Designing a minibinder against SepF

The site on cell division protein SepF, from unclassified Candidatus Altiarchaeales, posed a mixed chemical problem. Its strands presented backbone groups able to hydrogen-bond, hydrophobic side chains and charged residues, all of which a 93-residue binder had to accommodate.

Target sequence: MVWKKLIGKAEEEEEEEEIDIEAYLSELDIREGKIIEREDIVYVKAIDISGEDNLEEVKAELNKNNIVVANVKNILSDKLILREIVDKLKNMCAEIGGDLGRISEYKILVVPSGMRIVHRA

Starting binder: SKDTVTIIIEFIGKDGNVVAVINPLPKKALGKNYFIADLNPKFTLYFNPKTGKIYLKDKDGNVTEVEPDDPIVSAEVKDDVVTLRFYRFDEDQ

Folding the sequences together gives this model.
């Protein structure tokens, strides 16, 4: 009941236990399956890496202060291309002050300036 | 400090070990903000850092609140620190 109050209106909802999820989703404008991005939200986005255009896409996301999970499965069979792509990601992070780390066989976590990847023992 | 929440993001491998931790960032990052993760094509995950609640929206538009111990994703809230854990980041979808 309480969470319904957020639907379709700016409400002065303080810290209630329930937030109206439908009003929240409407604010994000997910109609037609697309969320309009907001600058005050940190996103974690998956990007498939096959070439230079995807690297520019990663850089654009990092400049927006977003976190990227780069999927290199499409180039895993070509070790020379994979090495080149990883080297470019490392250089990109060094340029912006971000960080990167492998989190699976073909997924590389890439974080923007102000974030660091720390591995817990 | 008082008006902000520190978010720690952990990626949990198939064996239950922490593979990577994104250590935070920013004291300002998440006062009113939500994290949105699109790591699984079957659903979109929405996270409210103020309440610690996680929601899933499937392709049909159905919204379900995720229980804290859901094996796909979980959130732990202690004081001003929220730890968001992703368990299935390594699945191809």

Nothing was measured, and every structure and outcome here came from a computational prediction. All substitutions were in the binder, and three-letter names denote target residues unless marked otherwise.

Round 1 changed phenylalanine 89 to leucine, in a loop where the ring lay against the target's Ile103 and the backbone hydrogen-bonded to Lys107. The variant was predicted to bind worse and was dropped. It could not be placed reliably, though leucine may have covered too little hydrophobic surface.

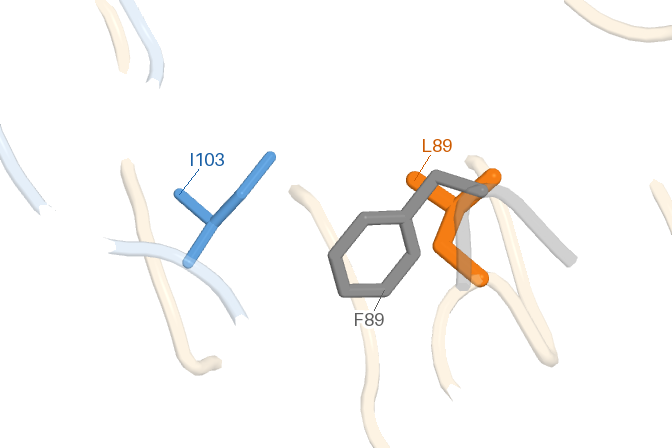
Phenylalanine 89 to leucine near Ile103, overlaid on the earlier pose, with the old side chain gray, the new one orange and target residues blue. Dashes in these pictures mark polar contacts in a single prediction; the discussion ignores those that don't recur across predictions.

Round 2 changed leucine 39 to lysine, at a loop position touching Val44 and Val69. By the model's reckoning, this was a weaker binder than the starting design. No dependable pose emerged, but a charge probably suited those valines poorly.

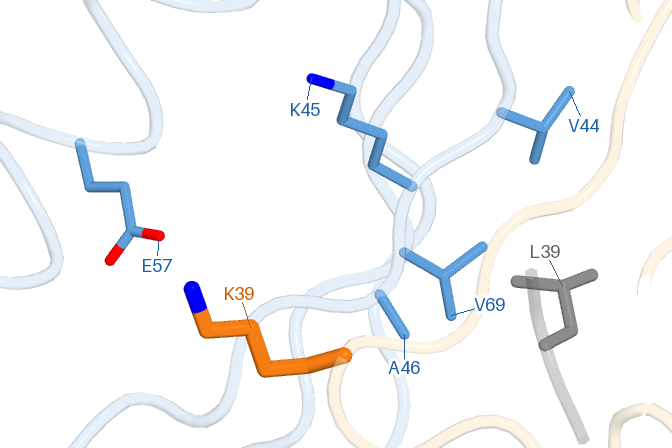
Leucine 39 to lysine, overlaid on the earlier pose, with target Val44, Lys45, Ala46, Glu57 and Val69.

Round 3 combined alanine 37 to proline in strand 3 with asparagine 48 to phenylalanine in strand 4. The old residues only grazed Val44 and Ile19, respectively. The pair was expected to lower affinity and was discarded. The pose was uncertain. Proline lacks an amide hydrogen and may have disturbed the strand, but neither substitution was tested alone.

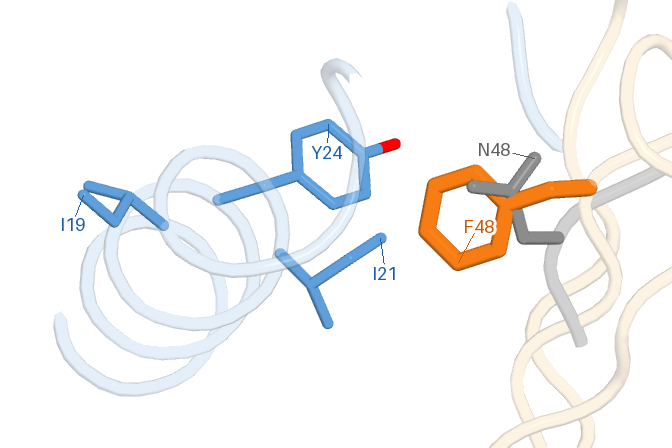
Asparagine 48 to phenylalanine, with target Ile19, Ile21 and Tyr24.

Round 4 changed lysine 57 to asparagine in strand 5, where lysine had brushed the target's Leu25. The thing to know is that it left the modelled interaction about the same, so it was not kept. Asparagine brushed Ile30 instead. Binder strand 3 gained backbone hydrogen bonds to Val42 and Ala46 and contact with Val44, without evident benefit.

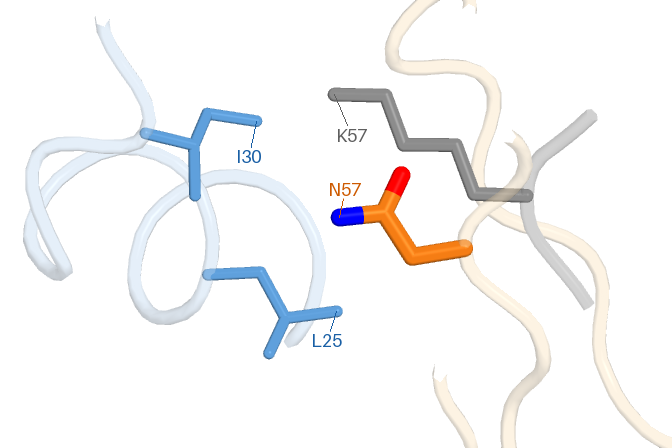
Lysine 57 to asparagine, with target Leu25 and Ile30.

Round 5 changed aspartate 90 to tyrosine, at a loop position hydrogen-bonded to Ser104. The variant was predicted to bind about equally and was set aside. Tyrosine rested on Ile103 and made a backbone hydrogen bond to Lys107, perhaps an even trade.

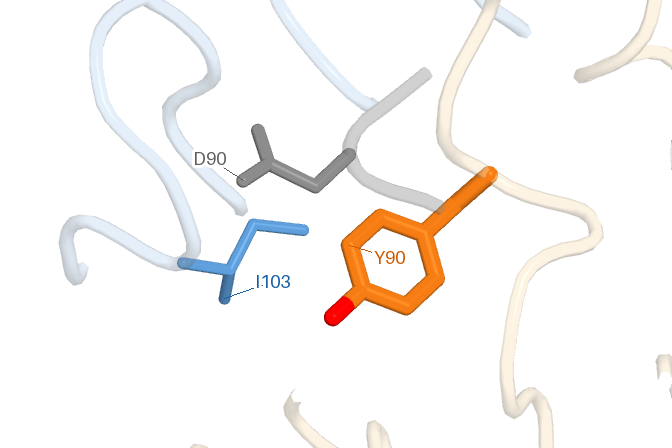
Aspartate 90 to tyrosine near target Ile103, with the old binder overlaid on the new pose.

Round 6 changed isoleucine 36 to glutamate in strand 3. Isoleucine had nestled against Leu28, Ile41 and Tyr43 while its backbone paired with Val44. The model judged this a weaker binder than the starting design, still the best design so far. It found no convincing pose, plausibly because burying a carboxylate among those side chains was costly.

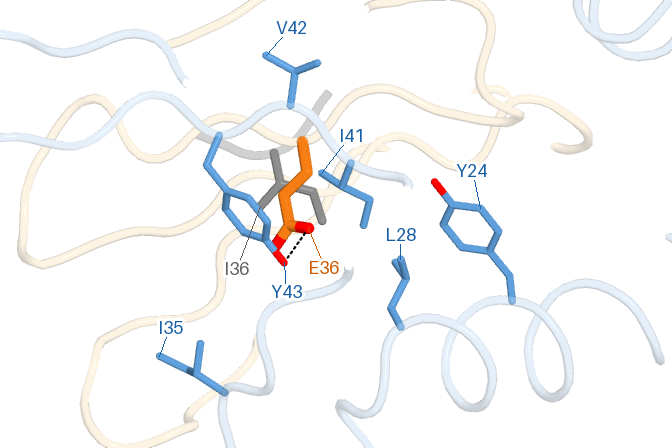
Isoleucine 36 to glutamate, with target Tyr24, Leu28, Ile41 and Tyr43 among the neighbours.

Round 7 changed asparagine 40 to tyrosine, at a loop position without consistent target contact. This was expected to raise affinity greatly and was carried forward. Tyrosine made no consistent contact either. Elsewhere, binder Phe11 reached Val69 and binder Asp38 paired with the backbone of Ala46, while the binder's tail lost polar links to Lys73, Tyr106 and Lys107. These contacts did not explain so large a gain.

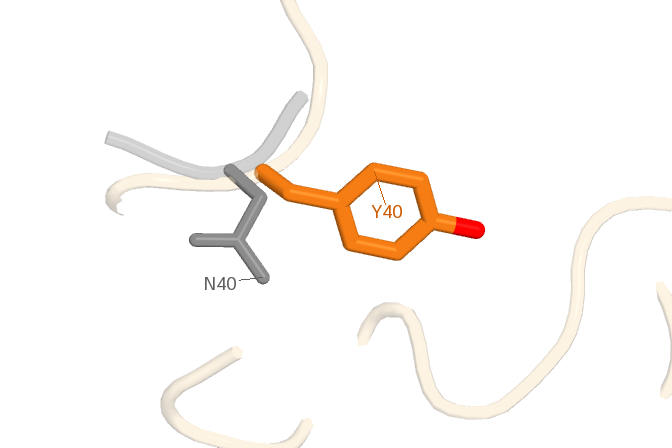
Asparagine 40 to tyrosine, with the old binder overlaid on the new pose and no target residue near enough to draw.

Round 8 changed leucine 39 to glutamate, where leucine now leaned on Val69. The point to remember is that it greatly weakened the predicted interaction, and leucine stayed. As with lysine, no reliable pose was found, suggesting that this hydrophobic spot disfavored either charge.

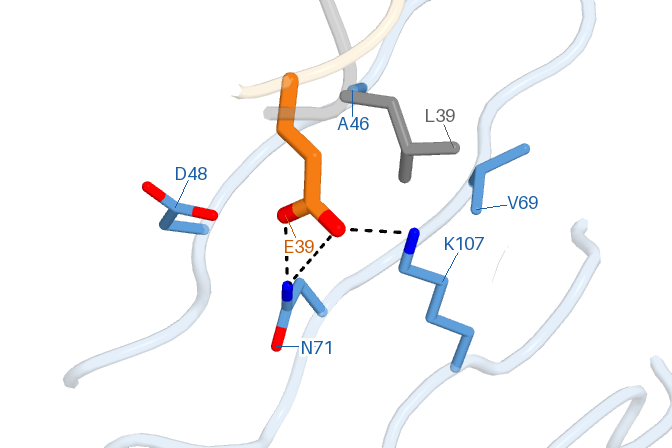
Leucine 39 to glutamate, with target Ala46, Asp48, Val69, Asn71 and Lys107.

Round 9 changed isoleucine 22 to glutamate in strand 2, where isoleucine had sat against Ile67, Leu109, Val111 and Met115. The variant was predicted to bind far better and became the best design so far. The pose shifted, and glutamate formed a salt bridge and a backbone hydrogen bond with Arg116 while touching Val118. Binder Glu10 gained a salt bridge to Arg120, binder Val18 paired with that arginine's backbone, and binder Val19 met His119. The binder's Val21 and Asn23 lost their backbone pairing, and its Leu25 left Met115. The strand had apparently slipped into a new register, letting the carboxylate face arginine and escape burial.

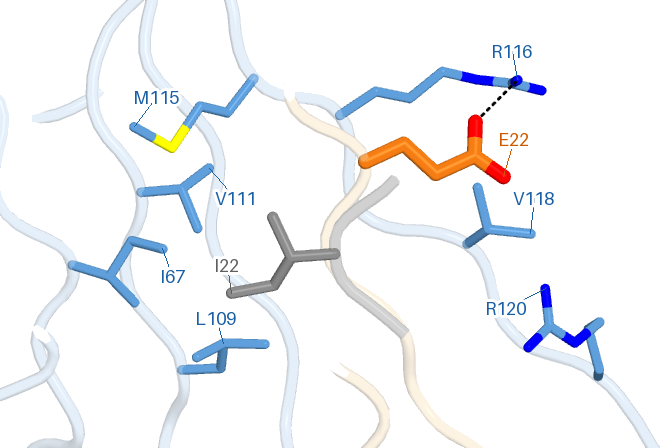
Isoleucine 22 to glutamate, with target Ile67, Leu109, Val111, Met115, Arg116, Val118 and Arg120.

Round 10 changed valine 63 to isoleucine in strand 6, where valine skimmed the target's Glu22 and Leu25. This was expected to leave affinity intact and was not adopted. Isoleucine found no lasting contact, so the position seemed peripheral.

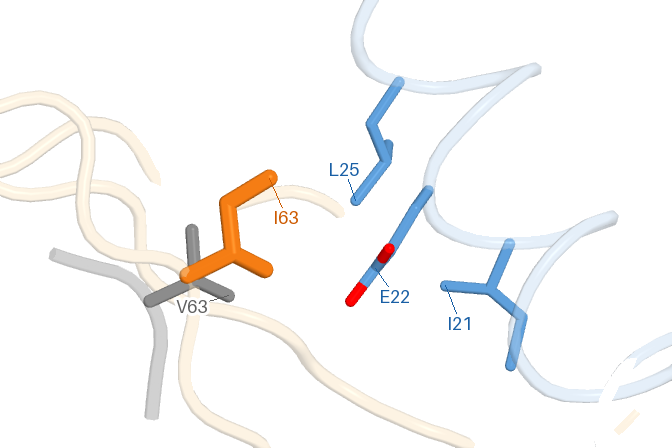
Valine 63 to isoleucine, with target Ile21, Glu22 and Leu25.

Round 11 combined aspartate 38 to lysine in strand 3 with tyrosine 55 to tryptophan in strand 5. Aspartate had paired with the backbones of Val44 and Ala46, and tyrosine had touched Ile21. The upshot was an essentially unchanged modelled interaction, and neither was kept. Those contacts all survived, probably because backbone pairing could tolerate a reversed side-chain charge and either ring could cover Ile21.

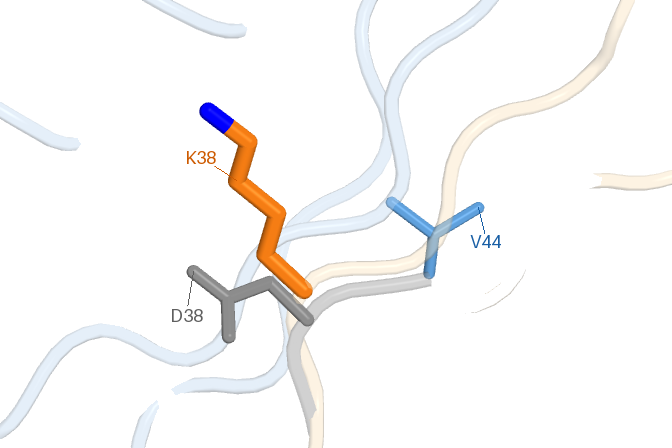
Aspartate 38 to lysine, with target Val44.

Round 12 tried tyrosine 55 to tryptophan alone, again at the contact with Ile21. The variant was predicted to bind about equally, so tyrosine remained. The larger ring also reached Glu18, to no clear advantage. This suggested that the previous pair had not concealed opposing effects.

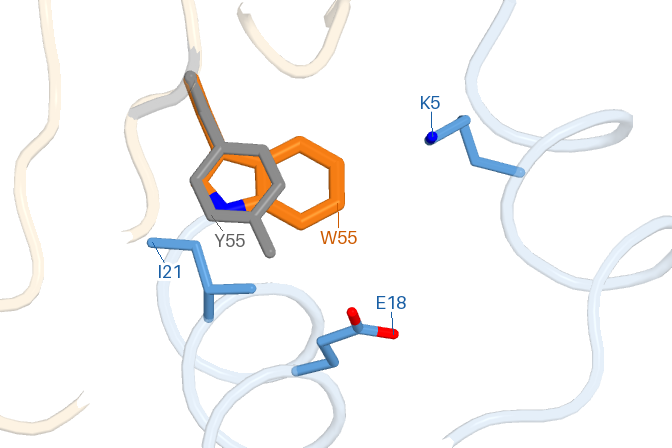
Tyrosine 55 to tryptophan near target Lys5, Glu18 and Ile21, with the old binder overlaid on the new pose.

Round 13 changed alanine 20 to valine in strand 2, where the backbone paired with Val118. By the model's reckoning, this was a weaker binder than the best design so far. Valine kept the pairing and pressed against Val118. Binder Tyr46 and Lys57 gained contacts with Asp29, but binder Phe11 lost Val69. The extra bulk may have nudged the binder out of position.

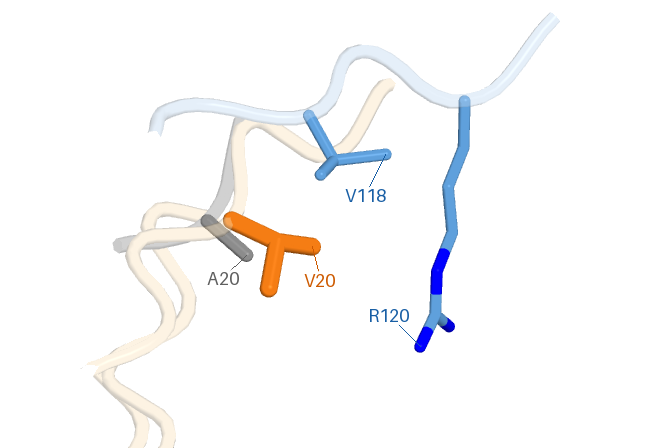
Alanine 20 to valine, with target Val118 and Arg120.

Round 14 changed phenylalanine 11 to valine in strand 1, where the ring spanned Val69, Ile103 and Leu109. This was expected to lower affinity and was rejected. Valine reached only Ile103, presumably being too short to cover the patch.

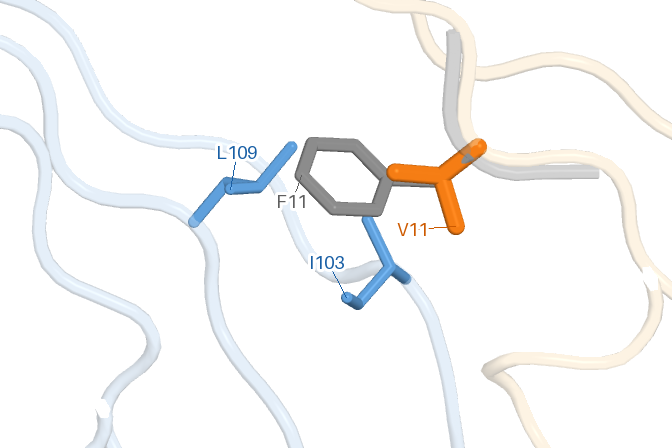
Phenylalanine 11 to valine near target Ile103 and Leu109, with the old binder overlaid on the new pose.

Round 15 combined asparagine 23 to methionine in strand 2 with asparagine 33 to lysine in strand 3. The former asparagine had touched Met115, while the latter hydrogen-bonded to Asp40 and touched Ile41. The thing to know is that the pair strengthened the predicted interaction, and both were kept. Methionine lay against Met115 and lysine against Asp40. Binder Tyr34 gained backbone pairing with Asp40, and binder Glu91 regained its backbone hydrogen bond to Lys107. Better hydrophobic and charge matching may both have helped, but their effects could not be separated.

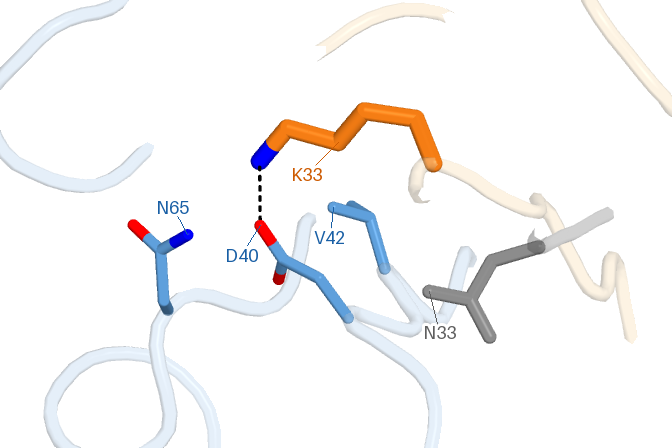
Asparagine 33 to lysine near target Asp40, Val42 and Asn65, with the old binder overlaid on the new pose.

Round 16 combined methionine 23 to proline with proline 24 to alanine, both in strand 2. Methionine had rested on Met115, and the old proline had grazed Gly114. The variant was predicted to bind far worse and was dropped. The new proline only skimmed Gly114, Met115 and Arg116, and alanine brushed Met115. Binder Glu91 lost its bond to Lys107, and fresh contacts with the target's Ile21, Tyr24 and Leu25 did not compensate. Lost methionine packing or a distorted strand could have been responsible, though neither substitution was isolated.

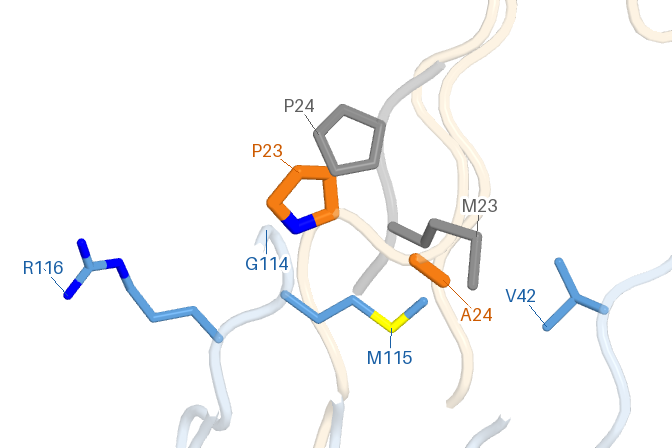
Methionine 23 to proline and proline 24 to alanine, with target Val42, Gly114, Met115 and Arg116.

The best design overall came from round 15. It carried asparagine 40 to tyrosine, isoleucine 22 to glutamate, asparagine 23 to methionine and asparagine 33 to lysine. Its interface was modelled with confidence, and it was predicted to bind far better than the starting design.

Final binder: SKDTVTIIIEFIGKDGNVVAVEMPLPKKALGKKYFIADLYPKFTLYFNPKTGKIYLKDKDGNVTEVEPDDPIVSAEVKDDVVTLRFYRFDEDQ

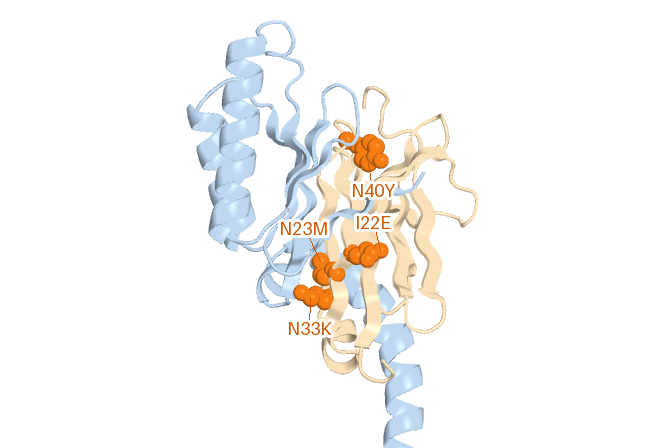
The final complex, with the target pale blue, the binder pale orange and side chains that differ from the start as orange spheres.

The predictions favored backbone pairing along two stretches, binder strand 2 with the target's Arg116 to Arg120 and binder strand 3 with its Asp40 to Ala46. Around these, they favored phenylalanine at binder positions 11 and 89, aliphatic side chains at 36 and 39, and a small residue at 20. Glutamate at 22 suited the target's arginines, with binder Val21 covering Leu109, Val111 and Met115 in the final pose. Methionine 23 and lysine 33 were favored together in the binder, as was tyrosine 40, for unclear reasons. The substitutions tried at 38, 55, 57, 63 and 90 mattered little. The changes to avoid were charge at 36 or 39, smaller side chains at 11 or 89, more bulk at 20 and, less certainly, new prolines in the pairing strands.